# Design review: a minibinder against a Streptomycetaceae DUF5133 domain-containing protein

Target sequence: MLIAHPDVLRELVDRYTTLQARAGSGEPGPELRRRLEDTAYTLCVSTGTRTVDRALAEARRRLASAPGPAGPAVPDALSGTAAAAG

Starting minibinder: SLFAKLSRRAIFAVRFALRHYRNDKRGFRRFADSLEEAVRNGAFKGIEDGHEEDAQRFVEIFKEAL

Computed backbone of the complex, before any changes:
């Protein structure tokens, strides 16, 4: 199966979730629909899945078993910040 | 160019991937190789129109970017 970096998957899931929430229970407008479609397709390619529902499930499964940007892992980008706090 | 043959959603996907991997050439190569293998093994076959063809073109674009 296709392997995407966890940061890529987290960003895509967050983006898709936000766009879905903005659409609400009604039909999305043309611009919002386009963003949903673009993000859904990218999720499918990044997870090697055939539908967005499968892509979301796979991405969330991978993120649940690996640390995300807000997880317990020590992010490289925060090394300098940790020194300042220290 | 290969970009002229891609749909808007496929162009978005390619640019998104290139942005995230621009500083990780080995990770990009691994991703591109795994995508090529998935396409060859039929992972995108029999789904929505154009999806398999777009995946094939993704592989070509990703390989050129390396």

All structures and changes in binding described here were computed from modelled interfaces, and none was measured.

## Phe31 to Tyr

When Phe31 to Tyr was introduced into the binder's second helix, predicted binding held about steady. The substitution added a hydroxyl to the ring, but neither design could be placed reliably on the target, so there were no contacts to interpret. The starting design remained the incumbent.

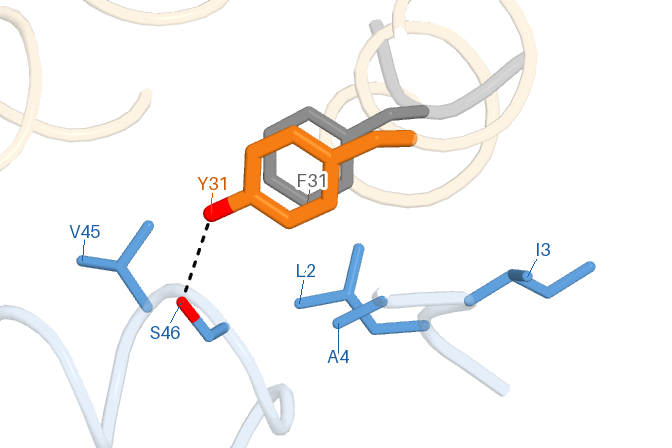
Phe31 to Tyr, with the old side chain in gray, the new one in orange, and target Leu2, Ile3, Ala4, Val45 and Ser46 in blue. The close-ups each come from a single predicted structure, whose polar contacts are dashed; the description keeps to bonds found in a majority of the models.

## Arg8 to Val

Arg8 to Val, in the first helix, appeared unfavorable to predicted binding and was dropped. Valine removes a positive charge and suits helices less well than arginine, but with the binding mode still uncertain, neither cause could be confirmed.

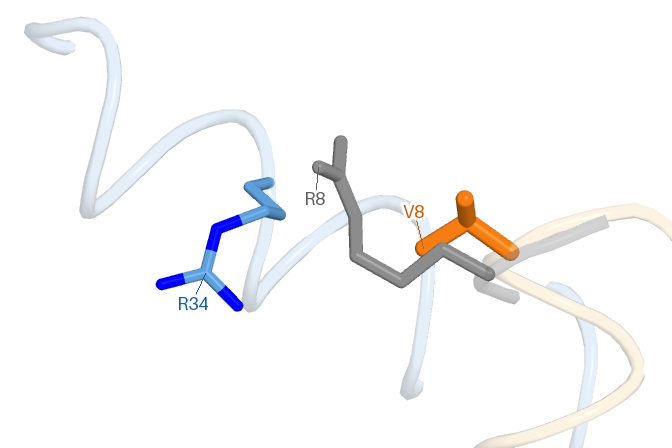
Arg8 to Val, shown with target Arg34.

## Phe31 to Ile

Grafting Phe31 to Ile onto the incumbent loosened its modelled grip on the target. A smaller, branched side chain replaced the ring, though no dependable pose linked that to the loss. Phe31 stayed.

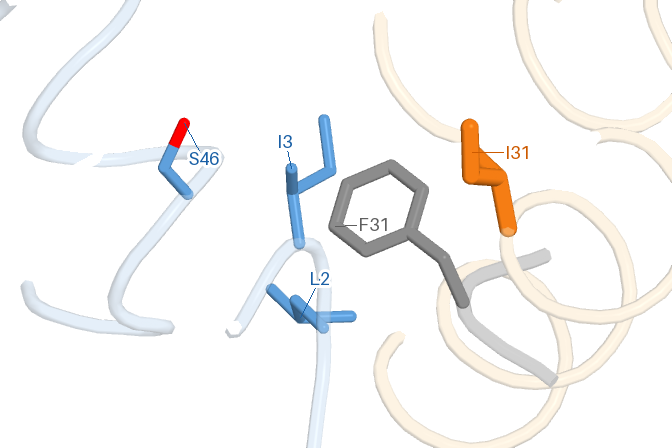
Phe31 to Ile, shown with target Leu2, Ile3 and Ser46.

## Arg9 to Val

With Arg9 to Val in the first helix, the prediction was looser binding. This variant also lacked a trustworthy placement, which left the result unexplained and the incumbent unchanged.

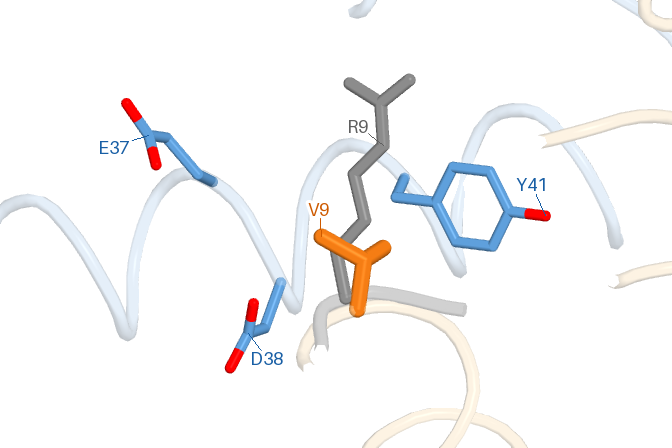
Arg9 to Val, shown with target Glu37, Asp38 and Tyr41.

## Ala17 to His

Ala17 to His, in the first helix, proved highly favorable to predicted binding. Unlike the alanine design, this variant settled into a credible pose, in which His17 hydrogen-bonded to target Ser46. Alanine's methyl group cannot make that bond, so the longer, polar side chain probably helped locate the helix on the target. The variant became the incumbent.

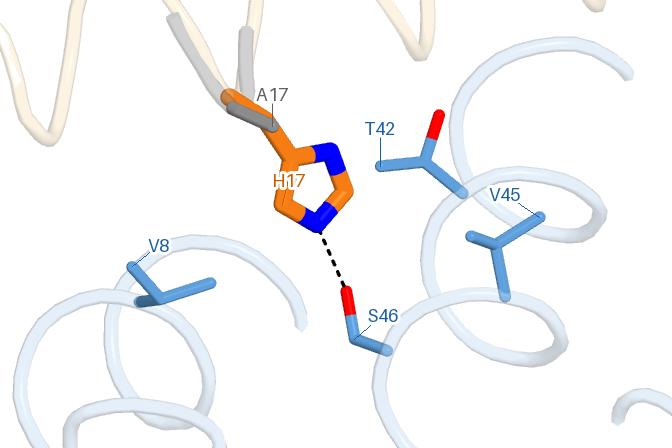
Ala17 to His, shown with target Val8, Thr42, Val45 and Ser46.

## Phe31 to Val, Lys45 to Gly and Ile47 to Asn

Adding Phe31 to Val, Lys45 to Gly and Ile47 to Asn together greatly weakened the computed grip. In the incumbent, Phe31 had rested against target Leu2, Ala4 and Ser46. In the loop after the second helix, Lys45 had made a backbone hydrogen bond to target Arg50, and Ile47 had packed against the same arginine. The variant no longer had a reliable pose and was discarded. Lost hydrophobic bulk and a more flexible loop were plausible causes, but no single substitution could be blamed.

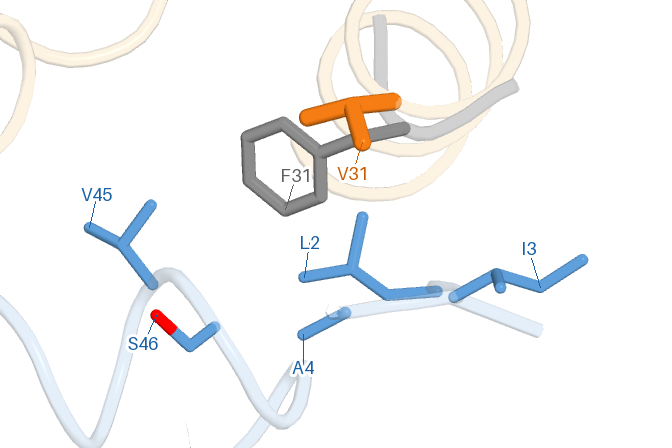
Phe31 to Val, shown with target Leu2, Ile3, Ala4, Val45 and Ser46.

## Leu35 to Phe

Introducing Leu35 to Phe in the second helix gave tighter predicted binding. Both side chains lay against target Leu2 and Val45, so the larger ring may have filled this hydrophobic patch more fully. Binder Phe12 gained contact with target Thr42, and His17 traded its hydrogen bond for packing against target Val45 and Ser46. Meanwhile, binder Ala10 drew back from target Tyr41, and Phe44 from target Val45. Phe35 was carried forward.

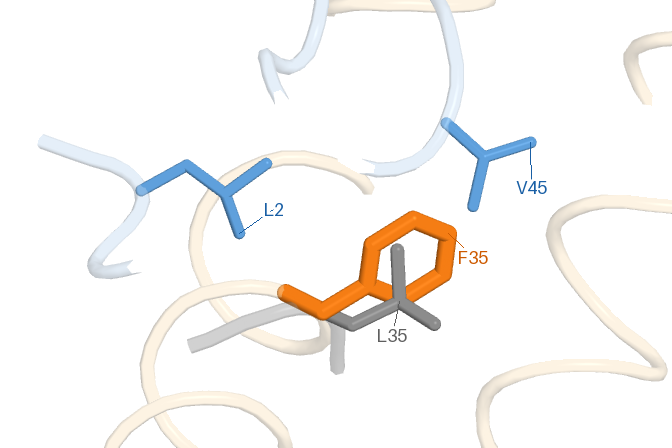
Leu35 to Phe, shown with target Leu2 and Val45.

## Phe16 to Ser

Placed in the incumbent's first helix, Phe16 to Ser was strongly unfavorable to modelled binding. The ring had covered target Glu11, Leu12 and Thr42, whereas serine only grazed Val8 and Thr42. Binder Tyr21 and Phe31 also lost their contacts with target Val8 and Ala4, respectively. Gains elsewhere, including a salt bridge from binder Arg19 to target Glu11, apparently could not replace the large nonpolar surface. Phe16 was retained.

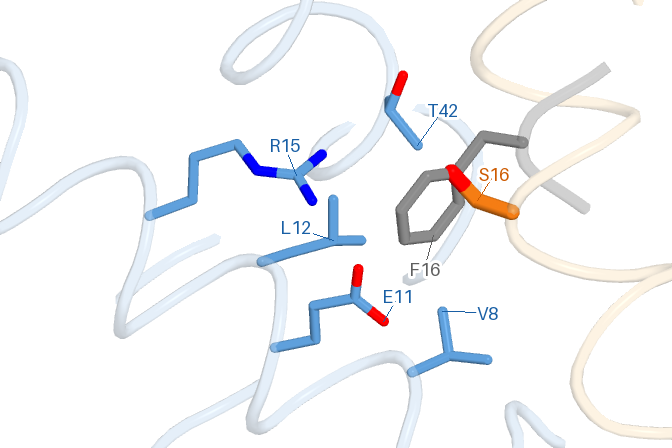
Phe16 to Ser, shown with target Val8, Glu11, Leu12, Arg15 and Thr42.

## Arg9 to Ile

Grafting Arg9 to Ile onto the incumbent loosened its predicted hold, and the variant was set aside. Isoleucine kept arginine's contacts with target Asp38 and Tyr41 and also reached Glu37, while binder Phe12 lost target Thr42. Pressing a branched hydrocarbon against acidic residues may have screened them from water without offering a polar partner.

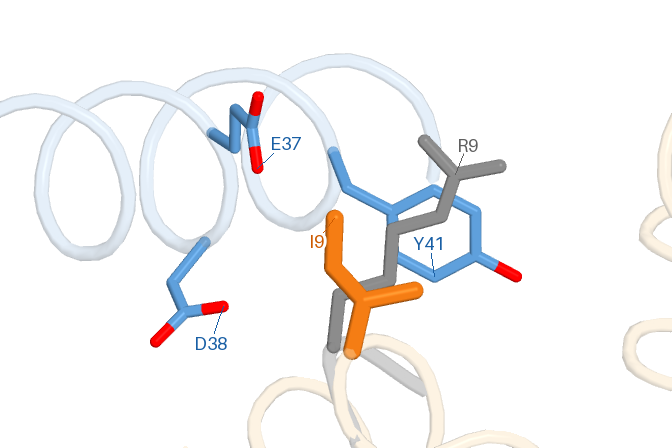
Arg9 to Ile, shown with target Glu37, Asp38 and Tyr41.

## Ala10 to Leu

When Ala10 to Leu was introduced into the first helix, computed binding weakened. Leucine, like alanine, only brushed target Tyr41, so its bulk added little there. Nearby, target Val8 exchanged binder Tyr21 for Phe16, and binder His17 left target Val45 while regaining its bond to Ser46. The helix may have shifted to accommodate leucine, although the contacts gave no clear cause. Ala10 stayed.

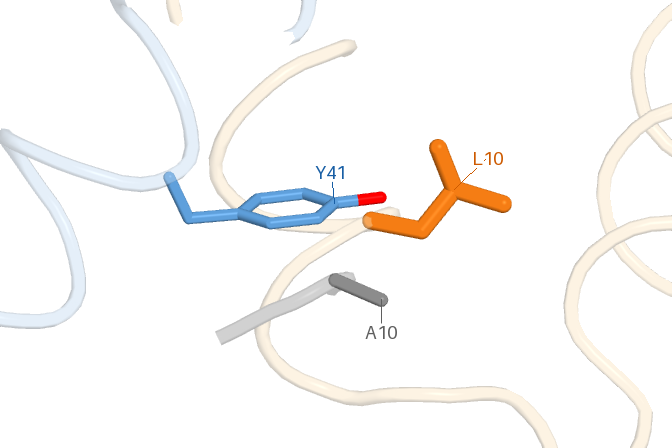
Ala10 to Leu, shown with target Tyr41.

## His17 to Asn

His17 to Asn appeared detrimental to predicted binding and was not kept. Asparagine hydrogen-bonded to target Ser46 but did not reproduce the ring's packing against Val45 and Ser46. New contacts elsewhere, including a hydrogen bond from binder Asp54 to target Tyr41, did not compensate. This suggested that histidine contributed shape as well as polarity.

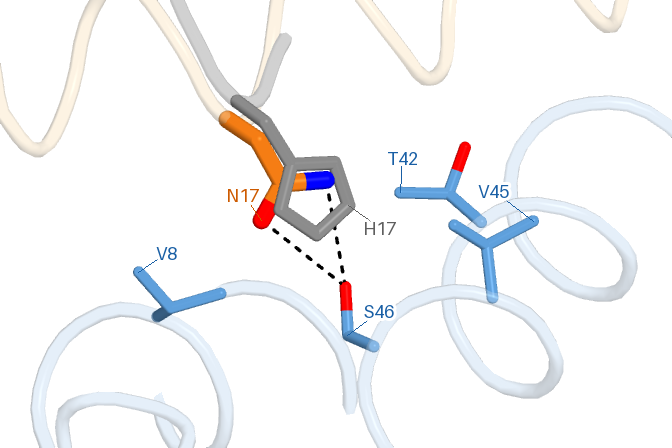
His17 to Asn, shown with target Val8, Thr42, Val45 and Ser46.

## Phe58 to Ile

Building Phe58 to Ile into the third helix improved the incumbent's modelled grip. Isoleucine kept the contact with target Tyr41 and gave up Val45, while binder Phe31 picked up target Ser46 and binder Phe44 reached target Cys44. The smaller side chain may have let its neighbors settle closer to the target. This variant became the incumbent.

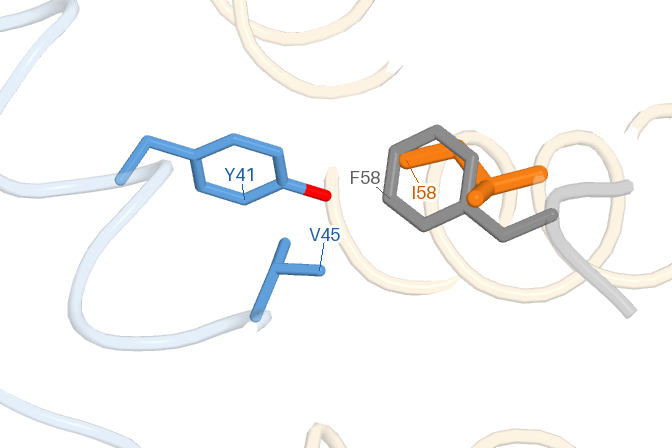
Phe58 to Ile, shown with target Tyr41 and Val45.

## Phe16 to Lys

With Phe16 to Lys, the prediction was much looser binding. Lysine still touched target Thr42 and formed a salt bridge with Glu11, but it lost Leu12 and brought its positive charge near target Arg15. Repulsion and lost hydrophobic packing probably outweighed the ion pair, and the variant was rejected.

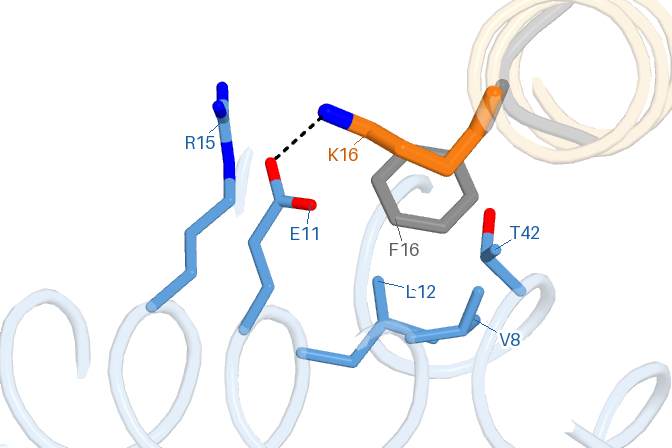
Phe16 to Lys, shown with target Val8, Glu11, Leu12, Arg15 and Thr42.

## Asp49 to Phe

Asp49 to Phe, in the loop before the third helix, seemed inconsequential for predicted binding. Aspartate had made no lasting contact, whereas the ring reached target Glu37 and Ala40, and binder Arg9 formed salt bridges with target Glu37 and Asp38. Packing lost at binder Phe12, His17 and Phe44 may have cancelled these gains. The incumbent stood.

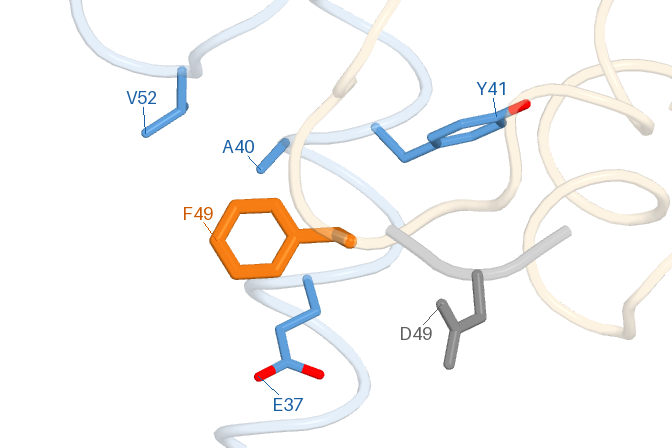
Asp49 to Phe, with the old binder overlaid on the new pose, shown with target Glu37, Ala40, Tyr41 and Val52.

## Arg9 to Pro, Phe35 to Met and Asp49 to Phe

Grafting Arg9 to Pro, Phe35 to Met and Asp49 to Phe onto the incumbent strengthened its predicted grip. Pro9 kept target Tyr41 but left Asp38, Met35 kept target Val45 but left Leu2, and Phe49 again met target Glu37 and Ala40. Elsewhere, binder Phe12 reached target Arg15, Gly42 gained a backbone hydrogen bond to target Arg50, and His17 went from packing back to hydrogen bonding with target Ser46.

Proline is often tolerated near the start of a helix, and flexible methionine adapts readily to its surroundings. Since Phe49 alone had changed little, the gain presumably required at least one of the other substitutions, but their shares were not separated. All three were carried forward.

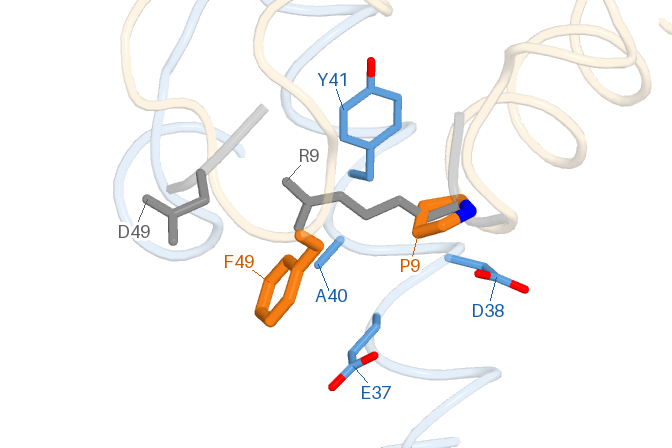
Arg9 to Pro and Asp49 to Phe, shown with target Glu37, Asp38, Ala40 and Tyr41.

## Ile47 to Asp

Introducing Ile47 to Asp into the loop left computed binding about level. Isoleucine had touched target Tyr41, Cys44 and Arg50, and aspartate kept only Arg50. Binder Phe49 took up the vacated contacts and His51 also reached target Tyr41, which suggested that neighbors could cover the loss. The incumbent kept Ile47.

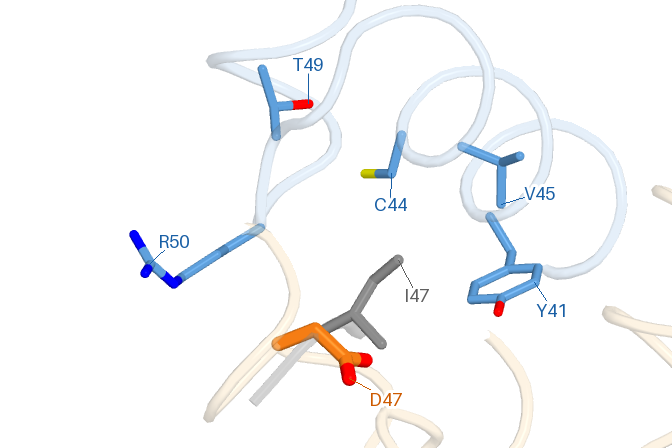
Ile47 to Asp, shown with target Tyr41, Cys44, Val45, Thr49 and Arg50.

## His17 to Met, Ile47 to Trp and Asp54 to Met

Together, His17 to Met, Ile47 to Trp and Asp54 to Met were unfavorable to predicted binding and were not adopted. Met17 lay against target Val8 and Ser46 without histidine's hydrogen bond. Trp47 added target Val45 to isoleucine's contacts, and Met54 in the third helix, like aspartate, scarcely reached target Tyr41. The missing bond or crowding in the loop could have been responsible, but neither was isolated.

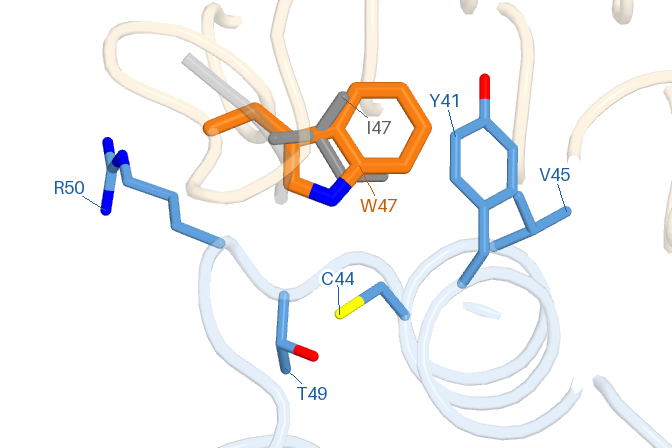
Ile47 to Trp, shown with target Tyr41, Cys44, Val45, Thr49 and Arg50.

## Phe12 to Ile, Phe16 to Val and Asp54 to Leu

Adding Phe12 to Ile, Phe16 to Val and Asp54 to Leu sharply loosened the modelled grip. On the first helix, Ile12 lost target Arg15 and Val16 lost target Thr42. Leu54 gained packing against target Tyr41, but binder Ala10 and Ala13 lost theirs. Shrinking both rings probably unsettled the helix, consistent with the earlier losses at position 16, although the combination prevented individual attribution. The incumbent was unchanged.

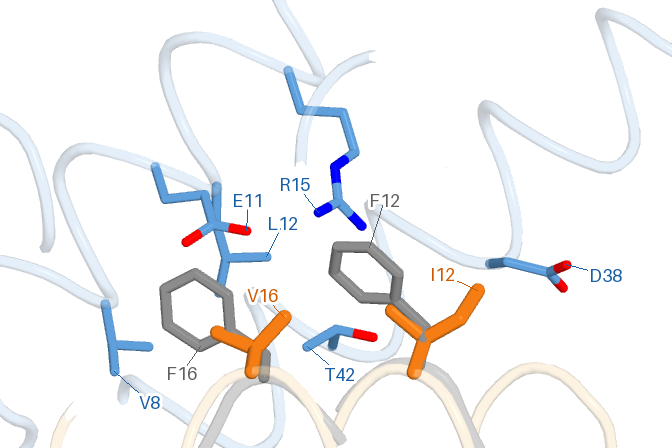
Phe16 to Val and Phe12 to Ile, with the old binder overlaid on the new pose, shown with target Val8, Glu11, Leu12, Arg15, Asp38 and Thr42.

## Phe16 to Arg

When Phe16 to Arg was introduced, predicted binding became far weaker. The ring's packing against target Val8, Glu11, Leu12 and Thr42 gave way to a salt bridge with Glu11 and a positive charge beside target Arg15. As with lysine, charge pairing seemed a poor exchange for hydrophobic coverage, and Phe16 stayed.

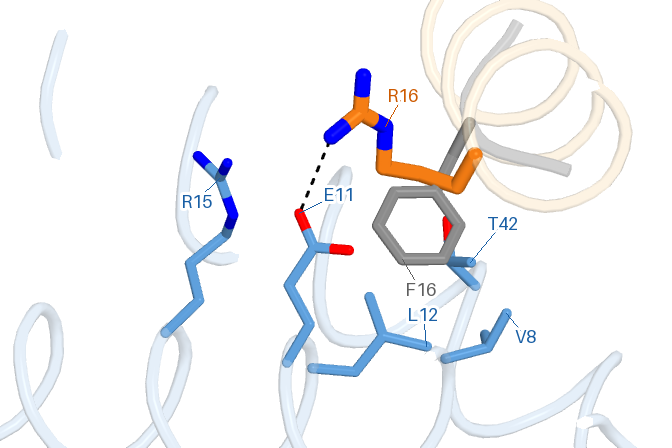
Phe16 to Arg, shown with target Val8, Glu11, Leu12, Arg15 and Thr42.

## The resulting design

The best design carried Arg9 to Pro, Ala17 to His, Leu35 to Met (by way of Phe), Asp49 to Phe and Phe58 to Ile. It was predicted to bind far better than the start, with a confidently modelled interface.

Final sequence: SLFAKLSRPAIFAVRFHLRHYRNDKRGFRRFADSMEEAVRNGAFKGIEFGHEEDAQRIVEIFKEAL

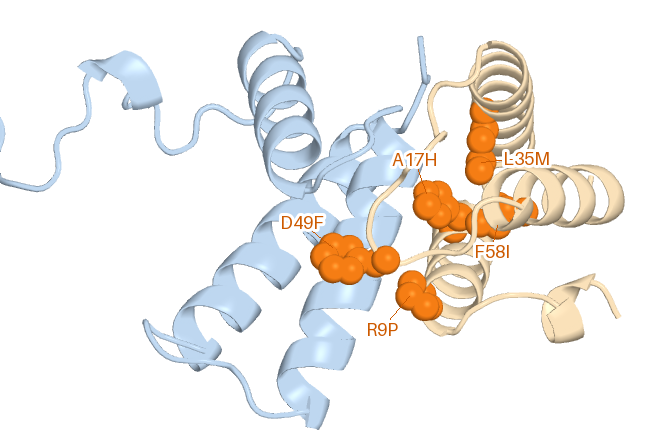
The final complex, with the target in pale blue, the binder in pale orange and the side chains that differ from the start as orange spheres.

## What the predictions favored

The predictions favored a first helix with aromatic residues facing the target: Phe16 over target Val8, Glu11, Leu12 and Thr42, and, on weaker evidence, Phe12 against target Arg15, Asp38 and Thr42. Binder position 17 did best with histidine, which could either pack against target Ser46 or hydrogen-bond to it.

On the second helix, position 31 preferred an aromatic ring near target Leu2 and Ala4, and position 35 accommodated Phe or Met against target Val45. Around target Tyr41, the preferred binder residues were compact: Ala10, Ile58 and Pro9, the last tested only in combination. The loop from binder Gly42 to Phe49 held target Arg50 through backbone hydrogen bonds and tolerated either aspartate or a hydrophobic residue at positions 47 and 49.

The substitutions to avoid were valine at binder position 8, valine or isoleucine at 9, leucine at 10, asparagine at 17 and isoleucine at 31. The costliest single substitutions for predicted binding put a small polar or positively charged residue at position 16, even when the charge paired with target Glu11.